# Swapping side chains on a minibinder against a nitroreductase domain

The binder covered a lysine-rich surface of a nitroreductase domain-containing protein from the Nitrospinae/Tectomicrobia group. Helices and loops both contributed to this site, placing positive charges beside exposed leucine and isoleucine side chains. The 70-residue minibinder met it mainly with its second and third helices.

Target sequence: MNKQTFNENLGNFGLADALIQRRSIRIFKKSPVPKESVDTAIHAALLAPSPHGTFPWRFCVINKKKSKTKLGKSMGEKFLEDMKTEGISMKIRENRYQKSLLIIQNSPLIILVSLDYSGLDSYKEKNKQDNENMMAEHSLGAALQNLMIALAAQGIGSVWRCAPLFCPEIARDALNLPKKWIPRAMILAGFPKKKPTEKKSIKPRVLTR

Starting binder: SEEEYAEIANKMLKYLKKLIDDKGADEDEILAEAVAIHNAIENYFEEDSEDYNILFEKYLDEFVKFFDDD

The predicted pose of the binder on its target:
Amino acid sequence: MNKQTFNENLGNFGLADALIQRRSIRIFKKSPVPKESVDTAIHAALLAPSPHGTFPWRFCVINKKKSKTKLGKSMGEKFLEDMKTEGISMKIRENRYQKSLLIIQNSPLIILVSLDYSGLDSYKEKNKQDNENMMAEHSLGAALQNLMIALAAQGIGSVWRCAPLFCPEIARDALNLPKKWIPRAMILAGFPKKKPTEKKSIKPRVLTR
Amino acid sequence: SEEEYAEIANKMLKYLKKLIDDKGADEDEILAEAVAIHNAIENYFEEDSEDYNILFEKYLDEFVKFFDDD
Repeated sequence: MNKQTFNENLGNFGLADALIQRRSIRIFKKSPVPKESVDTAIHAALLAPSPHGTFPWRFCVINKKKSKTKLGKSMGEKFLEDMKTEGISMKIRENRYQKSLLIIQNSPLIILVSLDYSGLDSYKEKNKQDNENMMAEHSLGAALQNLMIALAAQGIGSVWRCAPLFCPEIARDALNLPKKWIPRAMILAGFPKKKPTEKKSIKPRVLTR
Repeated sequence: SEEEYAEIANKMLKYLKKLIDDKGADEDEILAEAVAIHNAIENYFEEDSEDYNILFEKYLDEFVKFFDDD
């Protein structure tokens, strides 16, 4: 995507407005998210810093209801088993399962975001390898925030769901993703059905040295 | 017929609204009714038909209340 098209697609939305408008929104209108809006948001994600310029981010755009349902049921069934093992009552775990599945099925757009660790530096020492992998996770956070800010600038709401982090192989296999793609996050997106409530002010914790 | 299903779906939507508006209603009953209505709309109406879109938008209006009012 060229710079002029990217600027035009984000419109005249100021940086502060985009940051303020990025809220966790889970309930959307039925209207689909235009492909060009998705491409613009992914382009913004690619502008994030990456470890050693490796760009380890991999995106799966999910529009089809069948794919959303398969992903949601596959992960949800795993979480039902995990919650049962943790001693959570059947009533509570079934409630959590159904709520999650409805939110997924009612989202016009899902972007499953994975990391491909094969391009990162390889270390024999476990601590160094853990730190290298953590740098990739930090870069994922930067890319996802850019993606969500760019969606917000286009009037598109989103929420970051961490479910794939806890069942990456299940999420990968539900969508037939490449083996090297390790799912880490799921972004649900759409035009907001309702405006979010006002966000609480947070006192900064800052020391100067 | 779709007209008969639309009448049933509208009755279910009215009931869901009453459950959500009733502060004493069990959360599990509300969720079960929401699931039932969602599935009925998805199973009995052609996607993007006029009736589908009308009923689905009404369902989303109540769904938002259930998930975001607390």

All structures and binding outcomes here were computed, and none was tested by experiment. Each step applied one or more swaps to the best design so far.

## Step 1: His38Val

His38Val brought a steep decline in predicted affinity. In the binder's second helix, histidine had rested against target Leu102. With valine, no reliable bound arrangement emerged. A small, branched, nonpolar side chain may have suited this spot poorly.

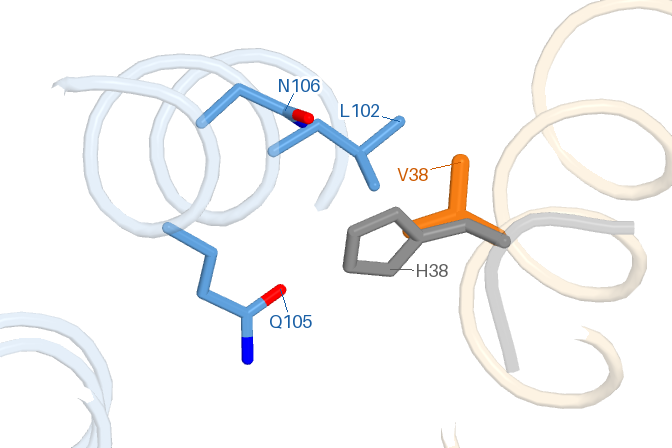
His38Val overlaid on the earlier pose near target Leu102, Gln105 and Asn106, with the old side chain gray, the new one orange and target residues blue. Dashes in these pictures mark polar contacts in a single prediction; the text goes by what most predictions agree on, which may be fewer bonds.

## Step 2: Tyr52Trp + Phe63Leu

With Tyr52Trp + Phe63Leu, the binder was expected to bind far less avidly. In its third helix, Tyr52 had lain against target Lys30, and Phe63 against target Ile27 and Leu102. The variant could not be placed with confidence. Either enlarging one ring or removing the other could have spoiled the fit.

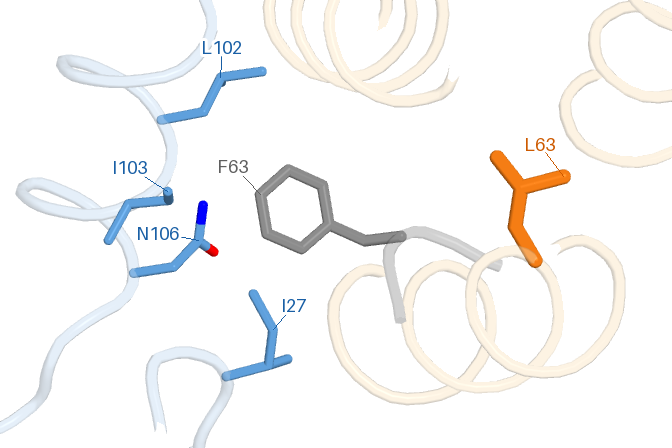
Phe63Leu overlaid on the earlier pose beside target Ile27, Leu102, Ile103 and Asn106.

## Step 3: Phe56Met

The Phe56Met variant seemed, in the model, to bind much more weakly. Methionine kept this third-helix position against target Lys30, and binder His38 and Tyr59 even gained hydrogen bonds to target Asn106. The contacts did not explain the decline, though a flat ring may support lysine's carbon chain better.

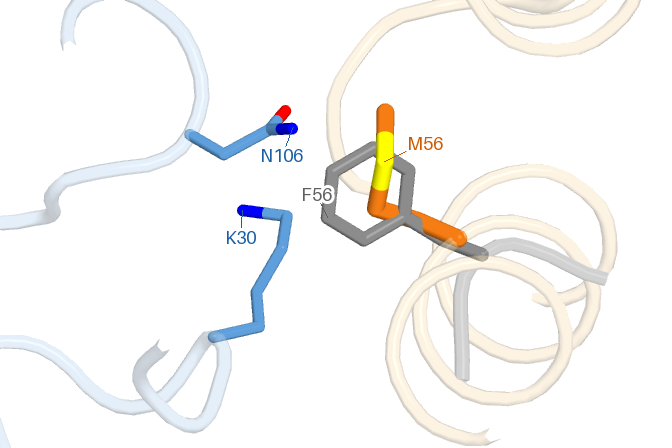
Phe56Met beside target Lys30 and Asn106.

## Step 4: Glu42Thr + Leu60Glu

With Glu42Thr + Leu60Glu in place, predicted binding fell sharply. Binder Glu42, in the second helix, had formed a salt bridge with target Lys65, while Leu60, in the third, had touched target Asn106 and Lys193. The pair removed one charge and put another at a packing position, and the docking became uncertain.

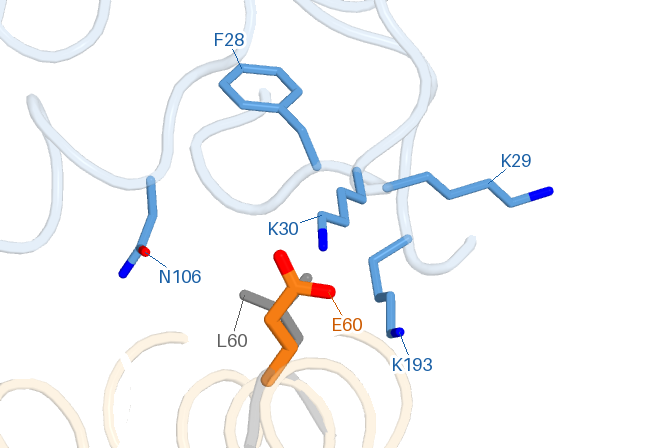
Leu60Glu among target Phe28, Lys29, Lys30, Asn106 and Lys193.

## Step 5: Asp48Glu + Leu60Glu

Put simply, Asp48Glu + Leu60Glu made the modelled binder stick far less tightly. Its loop residue Asp48 had paired with target Lys30, and glutamate preserved that charge, yet no dependable pose resulted. Leu60Glu was shared with step 4, suggesting a cost to burying a carboxylate there, but it was never tried alone.

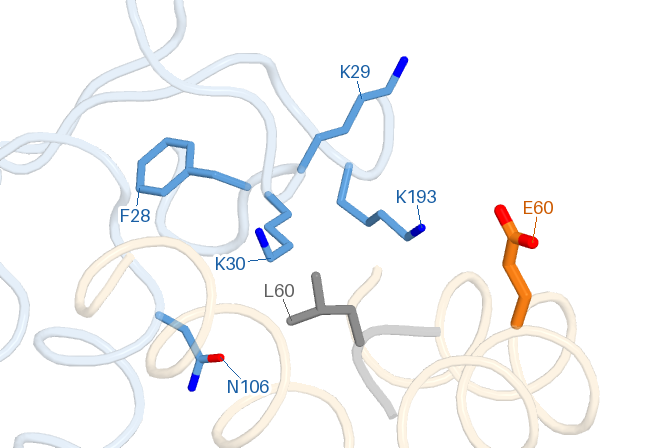
Leu60Glu overlaid on the earlier pose near target Lys30, Asn106 and Lys193.

## Step 6: Phe66Trp

Phe66Trp lowered predicted affinity. Phenylalanine, at the end of the binder's third helix, had leaned on target Lys99, whereas tryptophan made no lasting contact. The larger ring perhaps fitted poorly. New contacts elsewhere, including a salt bridge from binder Asp70 to target Arg23, did not compensate.

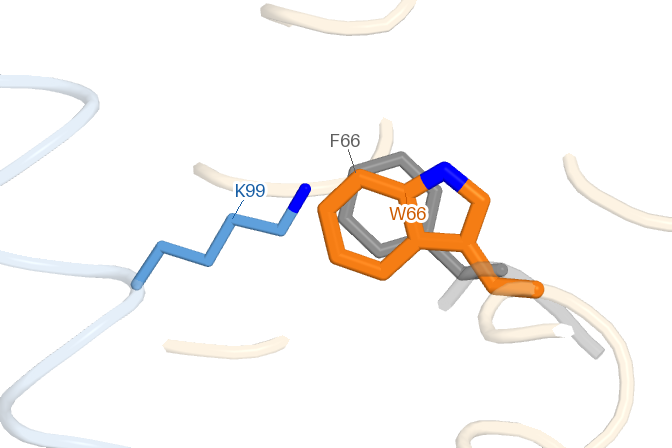
Phe66Trp beside target Lys99.

## Step 7: Glu57Arg

With Glu57Arg, the binder was predicted to bind much less avidly. Its third-helix glutamate had formed a salt bridge with target Lys193, and the arginine variant found no convincing placement. Reversing the charge among several target lysines probably turned attraction into repulsion.

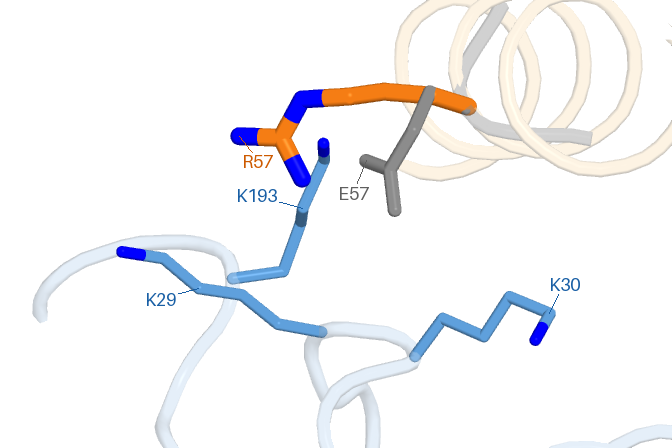
Glu57Arg overlaid on the earlier pose near target Lys29, Lys30 and Lys193.

## Step 8: His38Gln

The His38Gln variant appeared to bind less strongly in the prediction. Glutamine traded the contact with target Leu102 for a hydrogen bond to target Gln105, while binder Leu31 and Val35 lost touch with target Gln98. The new bond apparently did not repay the lost packing along the second helix.

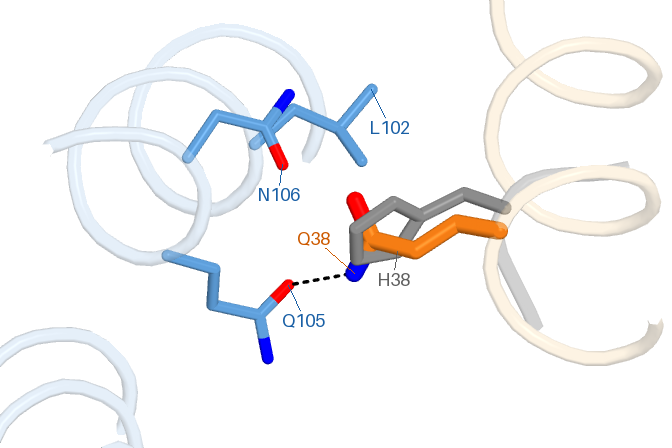
His38Gln beside target Leu102, Gln105 and Asn106.

## Step 9: Phe67Ile

With Phe67Ile in place, predicted binding rose. Just beyond the binder's third helix, phenylalanine had touched target Lys99 and Ile103. Isoleucine kept both and added target Ile27, suggesting that its branched shape nested better in this hydrophobic patch. Binder His38 and Tyr59 also gained hydrogen bonds to target Asn106, although those had appeared in the weaker step 3 variant too. This became the best design so far, and Ile67 was carried forward.

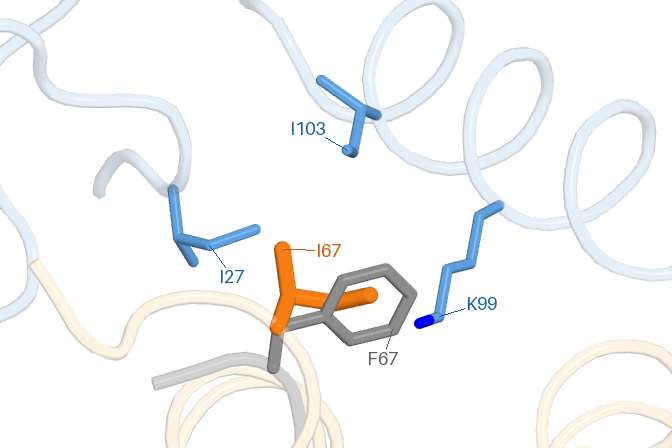
Phe67Ile beside target Ile27, Lys99 and Ile103.

## Step 10: Val64Gln

Val64Gln made the binder stick much less tightly in the model. Valine, in the third helix, had sat against target Ile27 and Lys194. Glutamine still touched Ile27 and made a backbone hydrogen bond with Lys194, but binder Asp28 lost its bond to target Asn95. A long polar side chain was probably a poor partner for Ile27.

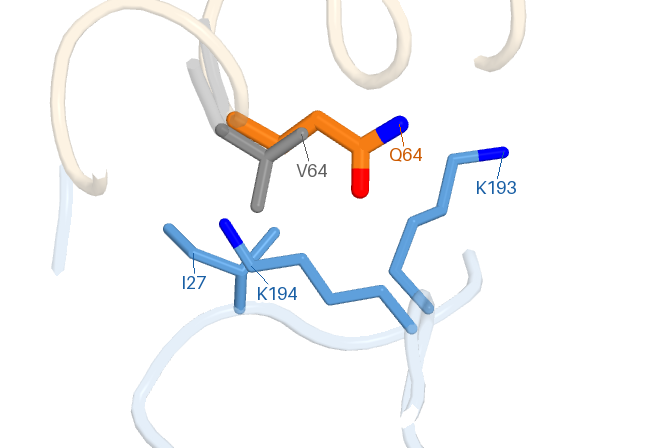
Val64Gln beside target Ile27, Lys193 and Lys194.

## Step 11: Lys23Pro + Phe66Tyr

Predicted affinity declined with Lys23Pro + Phe66Tyr. Binder loop position 23 had no persistent target contact before or after, and Tyr66 still met target Lys99. Contacts shifted elsewhere: binder Phe56 and Tyr59 settled against target Asn106, while His38 lost its bond to it and Asp70 its salt bridge to target Arg26. Either the stiffer loop or the added hydroxyl could have been responsible.

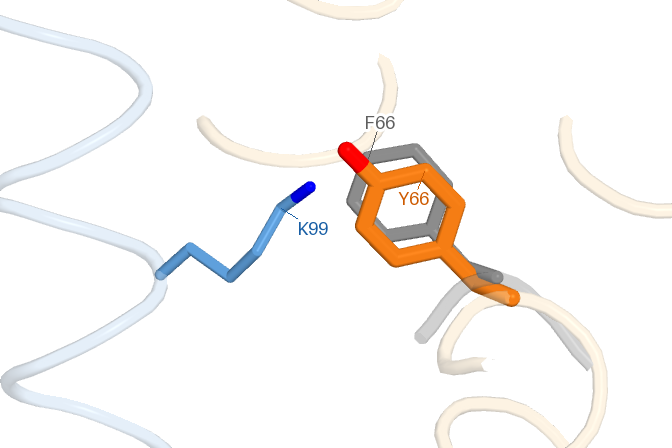
Phe66Tyr beside target Lys99.

## Step 12: Asp28Tyr + Leu31Gln

With Asp28Tyr + Leu31Gln, the binder was expected to bind far less avidly. Early in its second helix, Asp28 had made a salt bridge to target Lys91 and a hydrogen bond to Asn95, and Leu31 had covered target Asn95 and Lys99. No trustworthy complex emerged. Added bulk at 28 or lost hydrophobicity at 31 might have caused this.

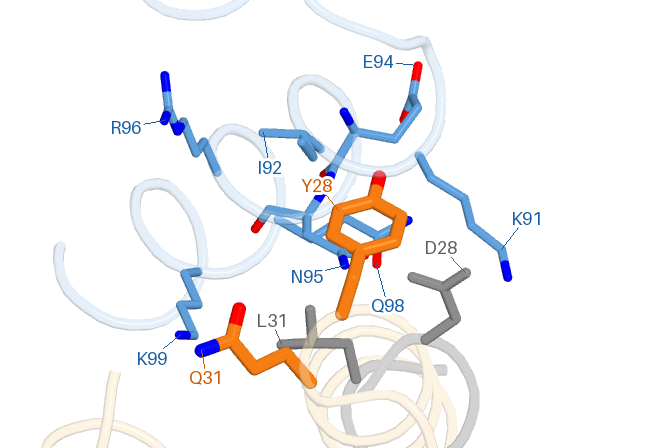
Asp28Tyr + Leu31Gln overlaid on the earlier pose near target Lys91, Asn95, Gln98 and Lys99.

## Step 13: Asp28Glu + His38Leu

The Asp28Glu + His38Leu variant seemed to bind much more weakly in the prediction, and its placement was unresolved. Glutamate lengthened the acid facing target Lys91. Leucine could not reproduce histidine's hydrogen bond to target Asn106. This echoed the nonpolar valine of step 1, although the two swaps could not be separated.

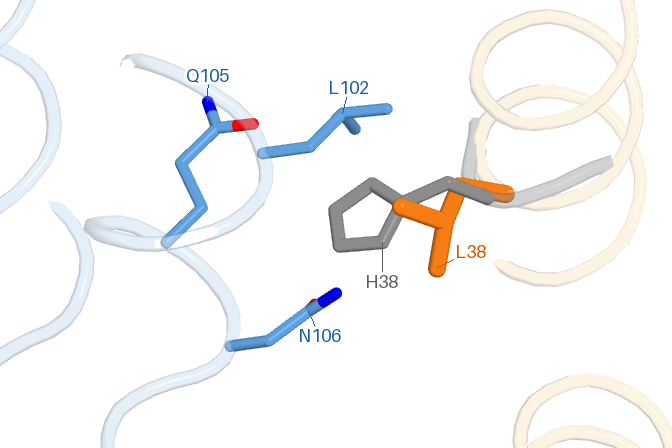
His38Leu overlaid on the earlier pose near target Leu102, Gln105 and Asn106.

## Step 14: Asp28Ser + His38Asn

With Asp28Ser + His38Asn in place, computed binding rose. Serine kept the hydrogen bond to target Asn95 but gave up Lys91. Asparagine stayed against target Leu102 while releasing Gln105 and Asn106. Binder Phe56 and Tyr59 now lay against Asn106, and Glu57 bonded to the backbone of target Lys30, though binder Asp70 lost its salt bridge to Arg26.

Smaller polar residues may have let the helices seat better, but similar shifts had accompanied the decline in step 11. Neither swap could be credited alone. Both were carried forward with Ile67 as the best design so far.

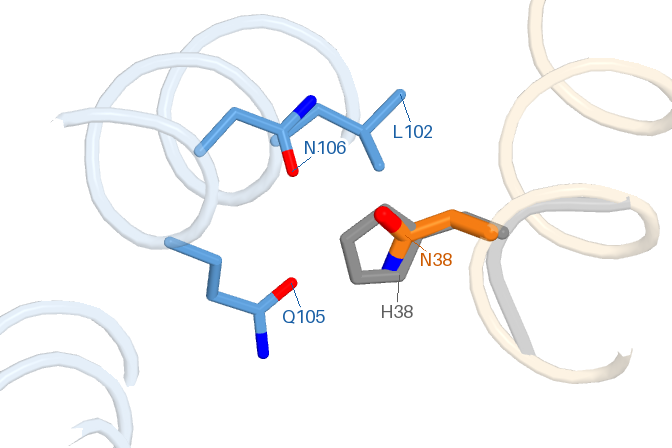
His38Asn beside target Leu102, Gln105 and Asn106.

## Step 15: Ala40Tyr + Val64Gln

Ala40Tyr + Val64Gln made the modelled binder stick less tightly. Position 40, in the second helix, stayed clear of the target. Gln64 kept target Ile27 and Lys194 but lost Lys193. Binder Asn38 exchanged its contact with target Leu102 for a hydrogen bond to Asn106, and Val35 left target Gln98. Thinner packing plausibly contributed.

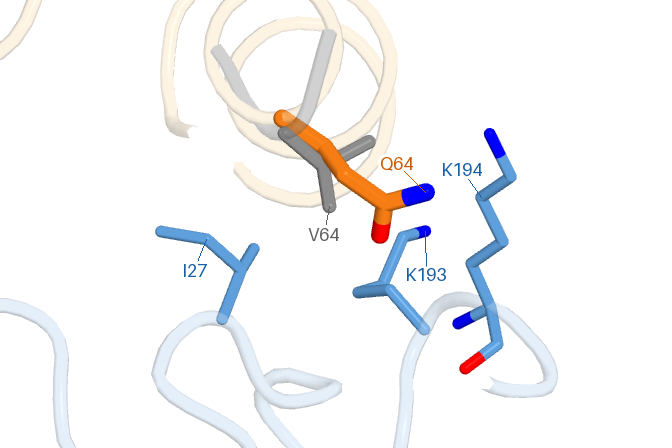
Val64Gln beside target Ile27, Lys193 and Lys194.

## Step 16: Glu57Asp

Glu57Asp brought a large decline in predicted affinity. Aspartate retained the salt bridge to target Lys193 and added a backbone hydrogen bond there, but no longer reached target Lys30. Binder Asp48 also lost its salt bridge to Lys30, and Tyr59 its bond to Asn106. Together with step 7, this suggested that both charge and length mattered.

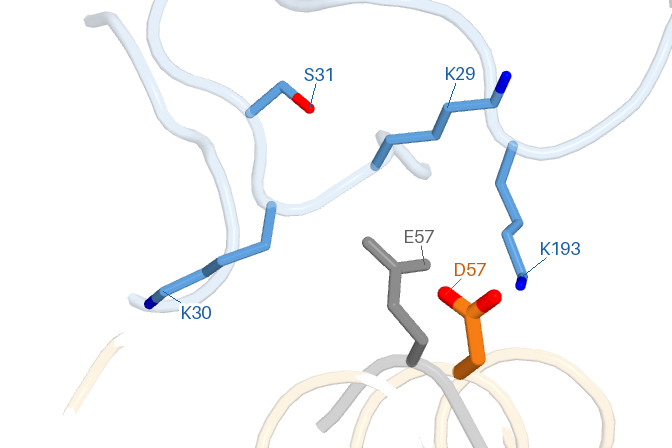
Glu57Asp among target Lys29, Lys30, Ser31 and Lys193.

## Step 17: Val64Gln

With Val64Gln alone, the best design so far was predicted to bind far less avidly. Glutamine again kept target Ile27 and Lys194 and lost Lys193. Binder Asp61 stopped packing against Lys193, and Tyr59 against target Asn106. As in step 10, a compact nonpolar residue seemed the better fit. The contacts did not explain the milder decline when Ala40Tyr was present.

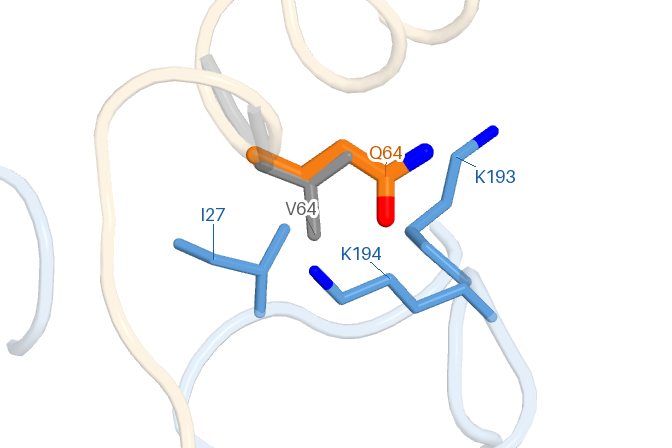
Val64Gln beside target Ile27, Lys193 and Lys194.

## The resulting design

The best design overall came from step 14 and carried Asp28Ser + His38Asn + Phe67Ile. It was predicted to bind far better than the starting binder, with a well-defined interface.

Final binder: SEEEYAEIANKMLKYLKKLIDDKGADESEILAEAVAINNAIENYFEEDSEDYNILFEKYLDEFVKFIDDD

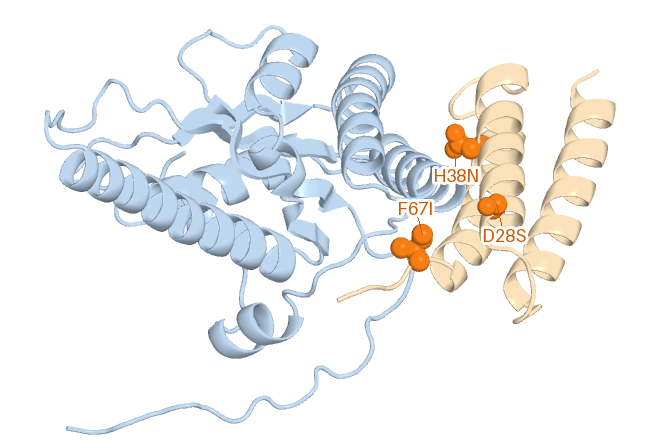
The final complex, with the target pale blue, the binder pale orange and side chains that differ from the start as orange spheres.

## What this target wants

The predictions favored hydrophobic cover for target Ile27, Leu102, Ile103 and the carbon chain of Lys99, supplied by binder Leu31, Val35, Phe63, Val64, Phe66 and Ile67. Single swaps supported valine at 64, phenylalanine at 66 and isoleucine at 67. Binder Tyr52, Phe56, Tyr59 and Leu60 extended the packing across target Lys30, Asn106 and Lys193, with a ring preferred at 56.

Acidic binder residues met the surrounding positive charges: Asp26 at target Lys91, Glu27 at Lys99, Glu42 at Lys65, Asp48 at Lys30, Glu57 and Asp61 at Lys193, and Asp70 at Arg23. Of these, only Glu57 was probed alone, and it appeared to need both its charge and its reach. Small polar residues at binder positions 28 and 38 were favored as a pair.

The predictions argued against valine or glutamine at 38, methionine at 56, arginine or aspartate at 57, glutamine at 64 and tryptophan at 66. Paired swaps also cast doubt on leucine at 38 and glutamate at 60. An extra hydrogen bond was no guarantee of better predicted binding, particularly when packing was lost with it.